# Mutating a minibinder against a Massilia DUF2528 family protein

The target is a DUF2528 family protein from Massilia, possibly a single domain of it.

Target sequence: MKRYVLTYDFMGNEVVVDIDHCICTDALLHEINNFWSEADFRLSQADDNVLHAVLKMLCCRVLHSSVADWNAMHEFKVKGVEGWPLLDGSAGITLVSVDDWEFDEEEVSIKEQAA

Starting binder: SEKLRRVLEAIDELTRRLAAENGASEEDVRYNLKKLRVILTRIVEEQDKGNPVPYEFLELKLESLKKRYPDSLEVVREAEREIYEIIGYRPPNQ

The two are predicted to dock like this:
Amino acid sequence: MKRYVLTYDFMGNEVVVDIDHCICTDALLHEINNFWSEADFRLSQADDNVLHAVLKMLCCRVLHSSVADWNAMHEFKVKGVEGWPLLDGSAGITLVSVDDWEFDEEEVSIKEQAA
Amino acid sequence: SEKLRRVLEAIDELTRRLAAENGASEEDVRYNLKKLRVILTRIVEEQDKGNPVPYEFLELKLESLKKRYPDSLEVVREAEREIYEIIGYRPPNQ
Repeated sequence: MKRYVLTYDFMGNEVVVDIDHCICTDALLHEINNFWSEADFRLSQADDNVLHAVLKMLCCRVLHSSVADWNAMHEFKVKGVEGWPLLDGSAGITLVSVDDWEFDEEEVSIKEQAA
Repeated sequence: SEKLRRVLEAIDELTRRLAAENGASEEDVRYNLKKLRVILTRIVEEQDKGNPVPYEFLELKLESLKKRYPDSLEVVREAEREIYEIIGYRPPNQ
């Protein structure tokens, strides 16, 4: 099990995904990538790393759902999204968390560290 | 900045019009428009620095608002045109 933290750099939103490489094989990753148009372009942009191509696409798809006010965790882990396996770990991919599109002052923490 | 002020005013006017047309409170509509405000603030801040900005999530948020308020589609489209003019964005296929 390996954890990937995906960041949409312009806004700083993070999406966290766990991959079990024993279940989430390259064959599965190519199936996901090939479901969507421009699969070869995504591969080339990821230096032919199909895991990275799929993870970059996943980050965008999850953030597309959340920006439109869907519960992305529920949509991808429970209901299912076309072109994606359930992200509940059953296919070796777990959607762990999705950052919100806003900052909440009540959730700000201040931690002073000794030099 | 003047651009940020104009964008925030456009969002406030959109809030009032959607609330009035849909019989909803301005607080509820403001909550529904909160992500639009956050995205546009970030865009304008980077534009004020002279940096290029991506527009994909702005487009997606505006499209989601058209679906949320289907009976007020023209109100959202008017706000969209005004916002795009303020920030200088010409979407592809226009």

Nothing here was measured: the structures are computed, and each effect on binding reflects how a structure prediction rated the interface.

Round 1. K34→Y + V38→A changed two residues on the binder's second helix, both of which lay against target E102. The variant was predicted to bind far worse, and the starting design remained the reference. No reliable placement on the target emerged, so there were no contacts to explain the drop or assign it to either mutation.

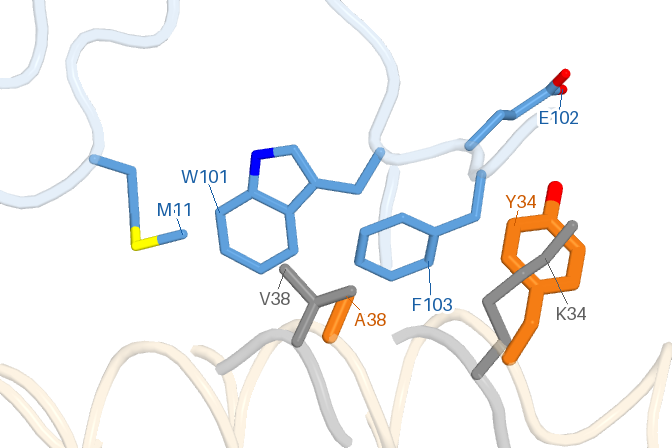
K34→Y + V38→A near target M11, W101, E102 and F103, with old side chains in gray, new ones in orange and target residues in blue. Each close-up shows one of several predicted models, with close polar atoms joined by dashes; the text goes by what most predictions agree on, which may be fewer bonds.

Round 2. In V38→A + L60→I + K67→D, the valine had touched target E102, the leucine on the third helix had rested on target H64 and V67, and the lysine had no lasting contact. Predicted binding improved, and this became the reference. A38 now met target F103, I60 kept the leucine's partners, and D67 stayed off the interface. A smaller residue at 38 may have made room for the F103 ring, but the gain belongs to all three mutations together.

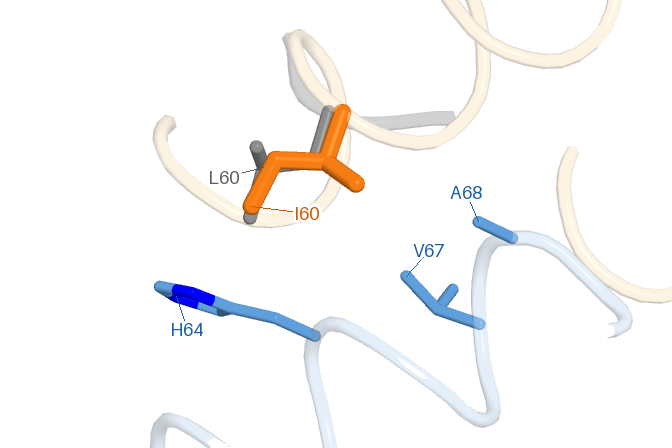
L60→I beside target H64, V67 and A68.

Round 3. K35→V replaced a lysine that hydrogen-bonded to the backbone of target S66, lay along V67 and W101, and formed a salt bridge with D69. Computed binding went down, and the lysine was kept. The valine touched target W101 and F103, and binder I60 picked up target A68, but the polar interactions were gone. Lysine probably suits this spot because its hydrocarbon stem covers nonpolar surface while its amine reaches polar partners beyond.

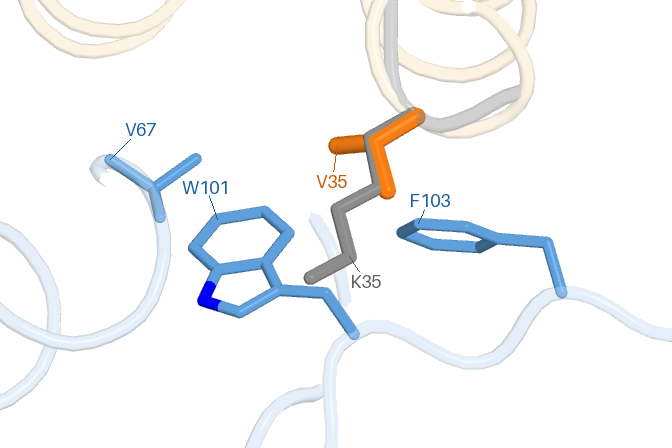
K35→V with target V67, W101 and F103, the old binder superposed on the new pose.

Round 4. K34→I + R42→W + K61→N removed three positive charges. K34 had no persistent contact in the reference, while R42 covered target F10 and M11 and hydrogen-bonded to the F10 backbone. K61 touched target V67, bonded to its backbone and paired with D69. The predicted effect was strongly negative, and the set was dropped. The complex could not be modelled with confidence. Losing the polar anchors at 42 and 61 is a plausible cause, though neither was tested alone.

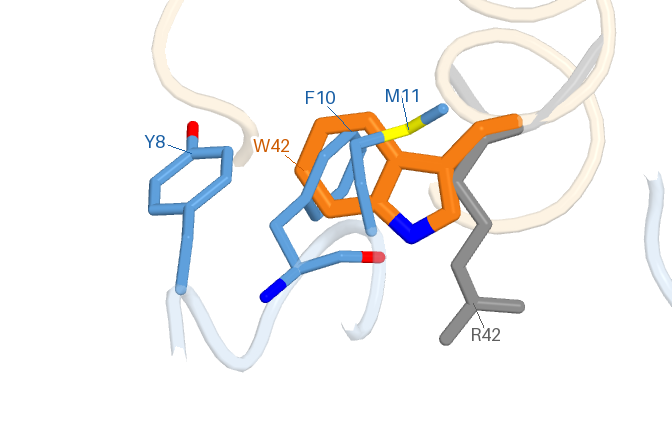
R42→W near target Y8, F10 and M11, with the variant overlaid on the earlier pose.

Round 5. A38→T + E46→R altered the alanine next to target F103 and a glutamate that leaned on target F10. Predicted binding was sharply reduced, leaving the reference as it was. With no dependable pose, I could not tell whether the branched threonine or the reversed charge was responsible.

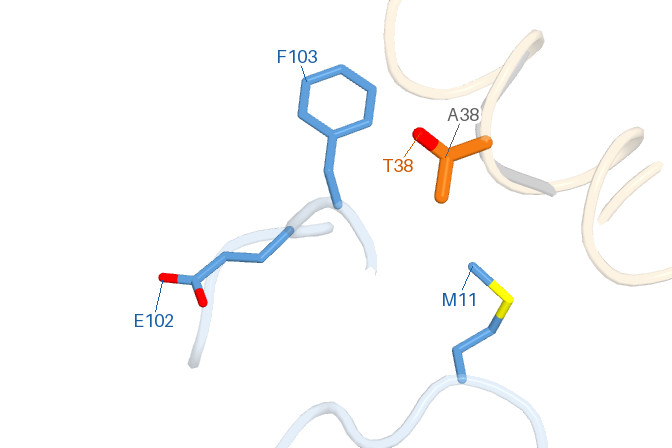
A38→T near target M11, E102 and F103, with the variant placed on the earlier pose.

Round 6. I60→L + K61→E restored the original leucine opposite target H64 and V67 and exchanged the lysine that engaged target V67 and D69. This pair was expected to reduce affinity greatly and was discarded. No convincing binding mode was found. Leucine had been compatible with the starting complex, so I suspect the glutamate, which would put like charges where a salt bridge had been.

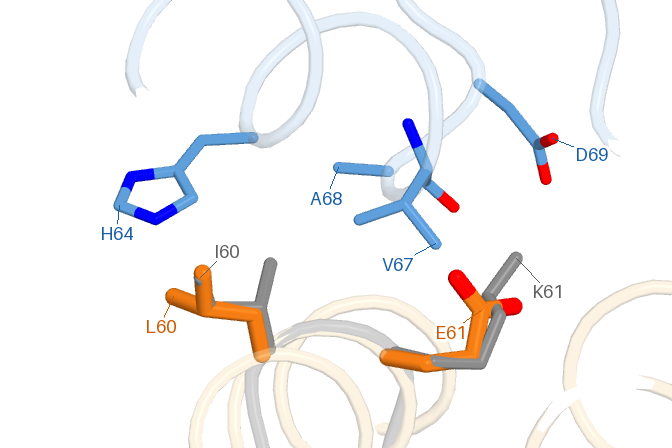
I60→L + K61→E near target H64, V67, A68 and D69, with the variant overlaid on the earlier pose.

Round 7. S64→V changed a small polar residue on the third helix that sat against target A68. The design was predicted to bind worse, so serine stayed. Valine touched the same alanine, and the contacts did not explain the loss. Its branched shape may fit this part of the helix less comfortably.

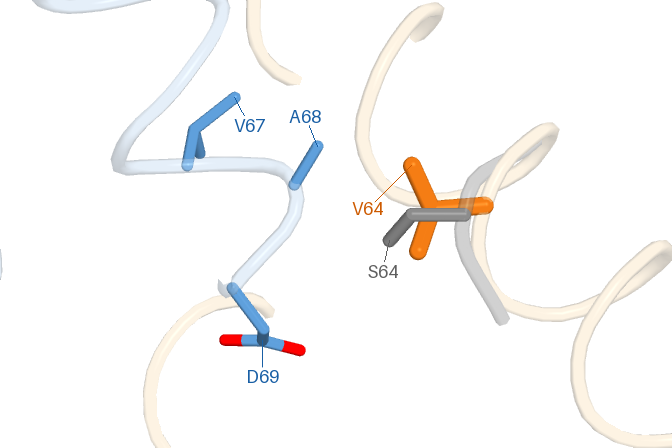
S64→V beside target V67, A68 and D69.

Round 8. P54→R + I60→E + S64→I involved a binder loop proline touching target F10, the isoleucine on target H64 and V67, and the serine by target A68. Computed binding fell steeply, and none of the three was retained. The pose was too uncertain to read. A carboxylate against the nonpolar V67 could be costly, as could losing the proline's rigidity, but these effects were not separated.

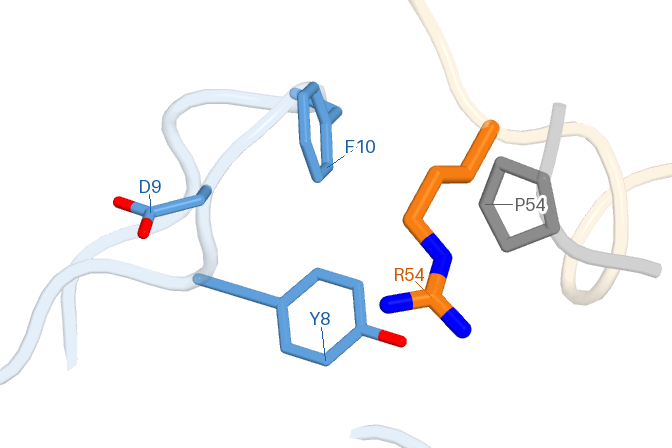
P54→R near target Y8, D9 and F10.

Round 9. I39→L swapped the isoleucine resting on target W101 for its isomer. Predicted binding was essentially unchanged, and the reference kept isoleucine. Leucine held on to W101 and also reached target M11. The position apparently accepts either shape of a hydrophobic side chain this size, and the extra contact brought no evident benefit.

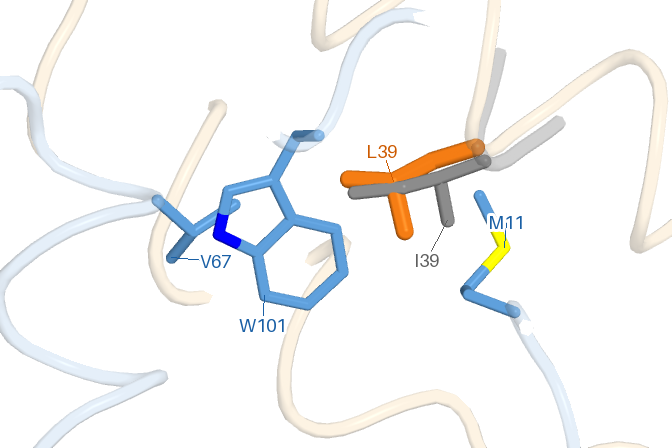
I39→L among target M11, V67 and W101.

Round 10. R42→E + E56→D + S64→V changed the arginine on target F10 and M11, a glutamate hydrogen-bonded to target H64, and the serine against target A68. The variant was predicted to bind much worse and was set aside. It had no trustworthy pose. Glutamate cannot donate arginine's hydrogen bond, aspartate might fall short of H64, and valine at 64 had already been unfavorable alone, so all three could have contributed.

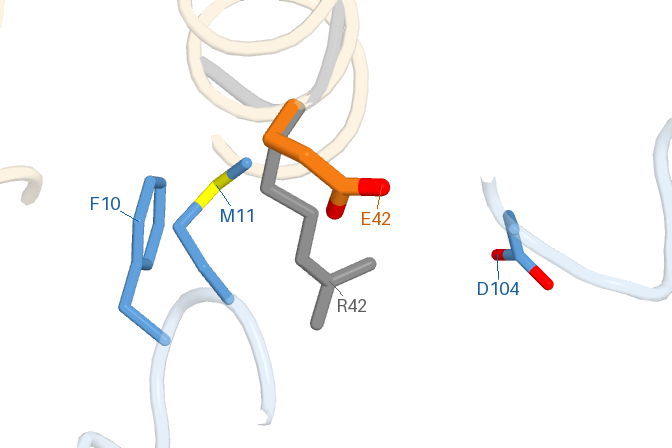
R42→E near target F10, M11 and D104, with the variant superposed on the earlier pose.

Round 11. K35→A + A38→V + F57→L took in the lysine bridging to target D69, the alanine by target F103, and a phenylalanine nestled among target Y8, L63, H64, V67 and W101. The predicted effect was large and negative, so the reference stood. No well-defined complex resulted. Trimming two extensively engaged side chains at once probably removed too much, though their shares are unknown.

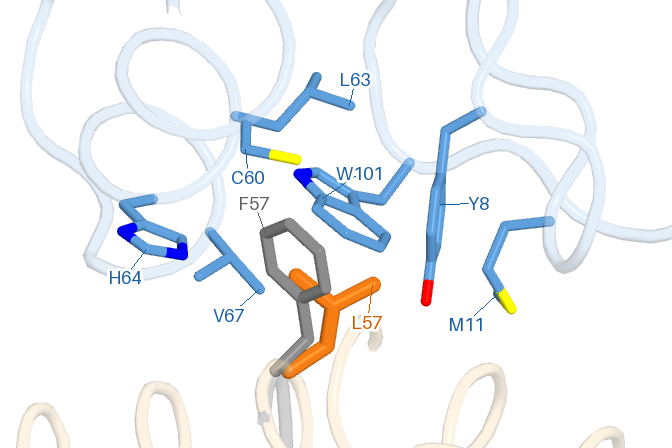
F57→L near target Y8, M11, C60, L63, H64, V67 and W101, with the variant placed on the earlier pose.

Round 12. F57→I changed only the phenylalanine in the pocket formed by target Y8, L63, H64, V67 and W101. Predicted binding was reduced, and the mutation was not kept. Isoleucine still touched H64, V67 and W101 but no longer reached Y8 or L63, and neighboring binder E56 lost its hydrogen bond to target H64. Hydrophobicity alone seems insufficient here, with the ring's reach needed to fill the pocket.

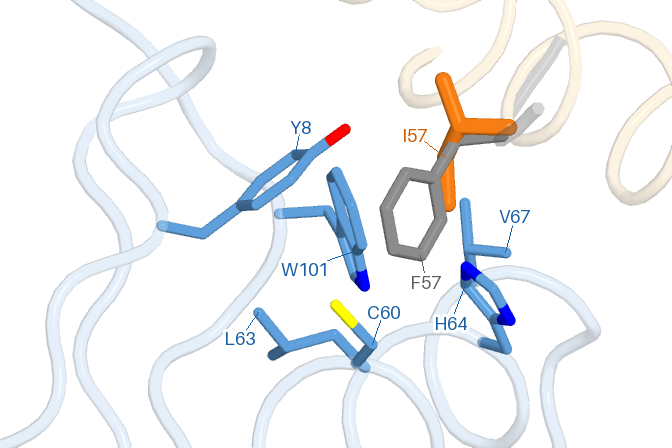
F57→I with target Y8, C60, L63, H64, V67 and W101.

Round 13. A38→W put the largest side chain where alanine had touched target F103. Computed binding dropped, and alanine stayed. The tryptophan lay on target M11 and W101 instead of F103. Binder I39 and F57 gained contact with target M11, while binder R42 lost it and K61 stopped packing against target V67. The bulk appears to have rearranged an interface that fitted better around a small residue.

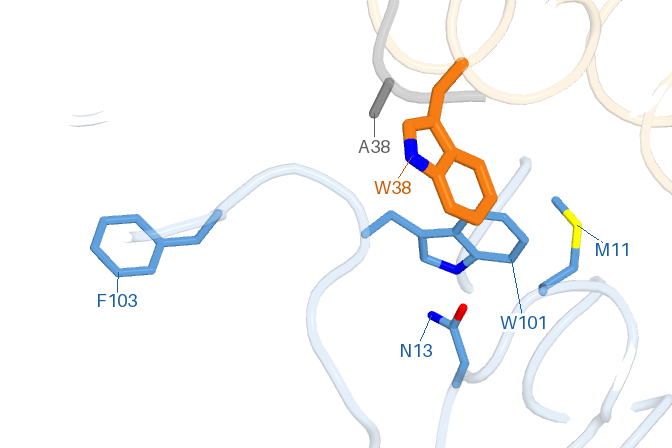
A38→W near target M11, N13, W101 and F103.

Round 14. I43→F introduced a ring in place of an isoleucine that touched target F10. It was expected to reduce affinity and was not carried forward. The phenylalanine met F10 and gained no other partner, so the contacts gave no clear reason. Binder R42, E46, V53 and P54 already surrounded that target ring, perhaps leaving little room for a larger neighbor.

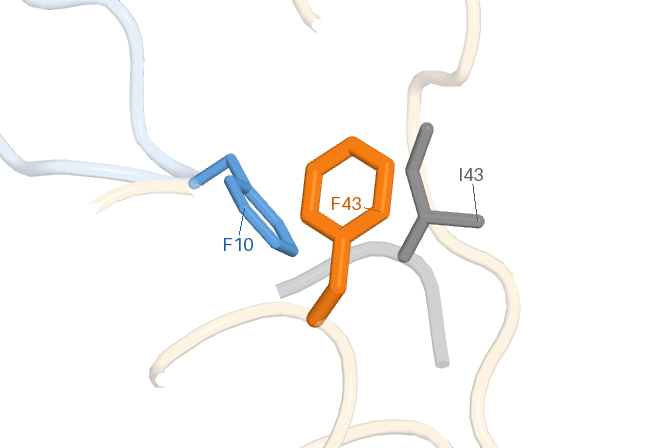
I43→F against target F10.

Round 15. R42→E + E45→H + I60→L replaced the arginine bonded to the target F10 backbone, a glutamate with no stable contact, and the isoleucine on target H64 and V67. Computed binding went down a long way, and the reference was retained. E42 still lay on target F10 and M11 but lacked the hydrogen bond, and binder E46 lost touch with F10. H45 found no partner, and L60 kept the same ones. That points toward the charge reversal at 42, particularly on such an acidic target, without isolating it.

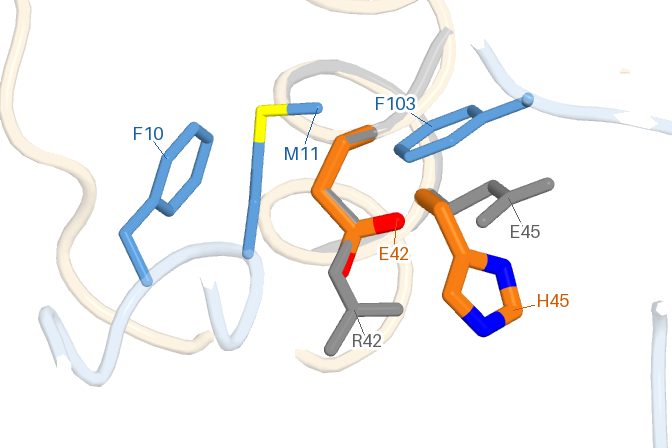
R42→E + E45→H near target F10, M11 and F103, the old binder superposed on the new pose.

Round 16. F57→G removed the side chain that contacted target Y8, L63, H64, V67 and W101. The design was predicted to bind far worse, and phenylalanine was kept. The binder could no longer be placed with any certainty. Glycine would empty the pocket and might loosen the helix, consistent with a heavier penalty than isoleucine had incurred.

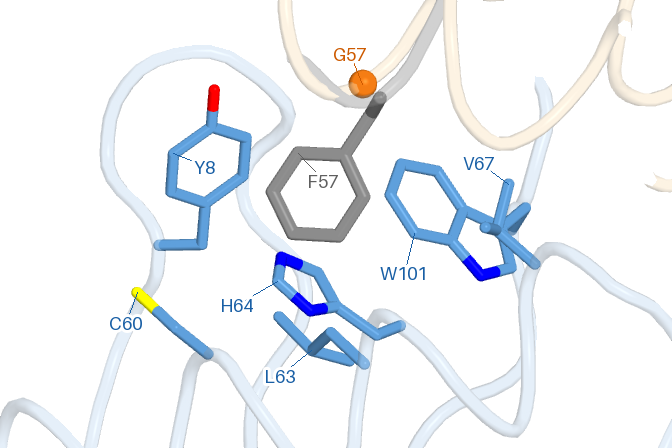
F57→G near target Y8, C60, L63, H64, V67 and W101, with the variant overlaid on the earlier pose.

Round 17. K34→Y was made alone, at a lysine with no lasting target contact in the reference. The predicted effect was positive, and this became the new reference. Tyrosine lay against target D100 and hydrogen-bonded to it, probably an advantage of a rigid ring with a polar tip over a flexible lysine. Y34 and A38 had also appeared together in round 1, with the opposite predicted result. The only differences were binder I60 and D67, so the background evidently mattered, for reasons the contacts did not reveal.

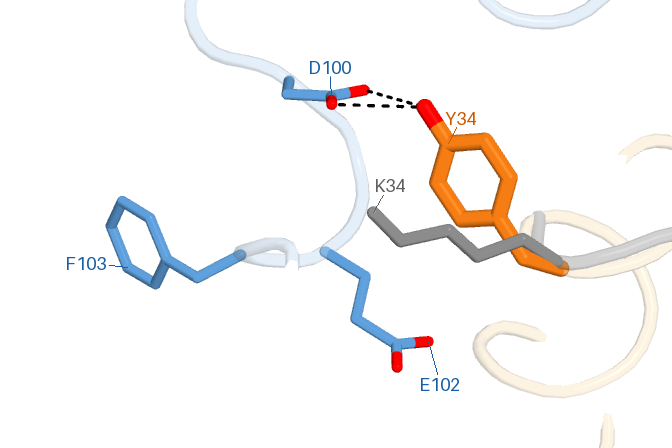
K34→Y beside target D100, E102 and F103.

Round 18. V44→A + E45→L changed two adjacent residues on the second helix, neither in regular contact with the target. The pair was expected to enhance affinity and was adopted into the reference. L45 settled against target F103, and binder T41 joined it there, while A44 remained out of contact. Giving the aromatic ring a nonpolar neighbor in place of a carboxylate is the likeliest explanation, although alanine may have helped by favoring the helix.

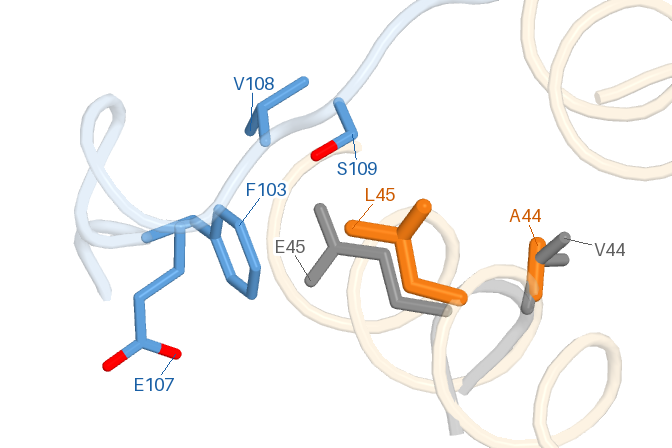
V44→A + E45→L near target F103, E107, V108 and S109, the old binder superposed on the new pose.

Round 19. I39→V shortened the residue on target W101 by a single carbon. Predicted binding was greatly reduced, so isoleucine stayed. Valine made no sustained contact with the target, and binder T41 lost target F103. Since leucine had been tolerated in an earlier background, the requirement is probably enough length to reach the tryptophan.

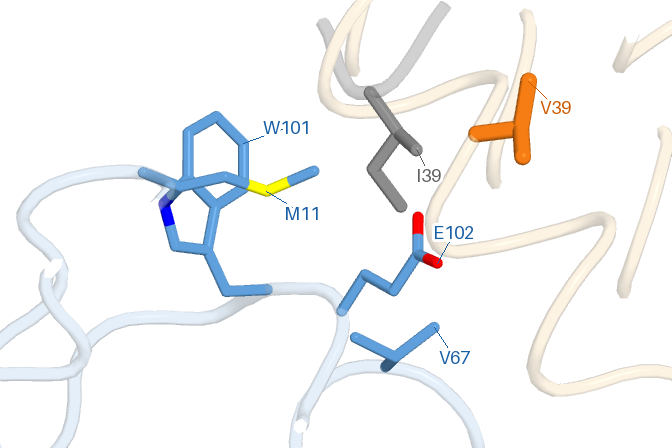
I39→V among target M11, V67, W101 and E102.

The best design overall came from round 18 and carried K34→Y + V38→A + V44→A + E45→L + L60→I + K67→D. It was predicted to bind far better than the start, with a confidently modelled interface.

Final binder: SEKLRRVLEAIDELTRRLAAENGASEEDVRYNLYKLRAILTRIALEQDKGNPVPYEFLEIKLESLKDRYPDSLEVVREAEREIYEIIGYRPPNQ

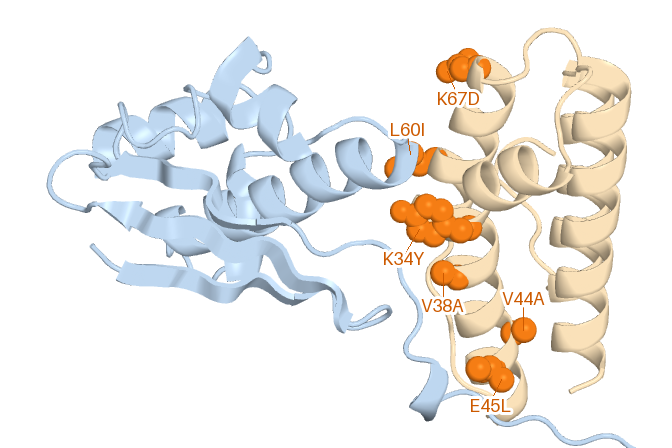
The whole final complex, with the target in pale blue, the binder in pale orange and side chains that differ from the start as orange spheres.

For this target, the predictions favor a hydrophobic center built from the binder's second and third helices. Binder position 57 wants a large ring like phenylalanine to fill the pocket of target Y8, L63, H64, V67 and W101. Position 39 wants isoleucine or leucine to reach target W101, and the best design used isoleucine at 60 over target H64 and V67. Target F103 was well served by a small residue at binder 38 and leucine at 45, supported by T41. Target F10 was enclosed by binder R42, I43, E46, V53 and P54.

Around that center, the predictions favor long side chains that both pack and make polar bonds. Binder K35 and K61 bonded to the target backbone at S66 and V67, respectively, and joined binder R68 in pairing with target D69. In the final model, binder R42 bonded to the target F10 backbone, touched F103 and formed a salt bridge with E107. Binder Y34 hydrogen-bonded to target D100, and binder E56 to target H64.

The single mutations argue against smaller side chains at binder 39 and 57, valine at 35 or 64, and large rings at 38 or 43. Acidic residues at 42, 60 and 61 also look unfavorable, though they were tried only in combinations. Added bulk or an extra contact did not by itself improve predicted binding, and the gains came with the existing anchors left in place.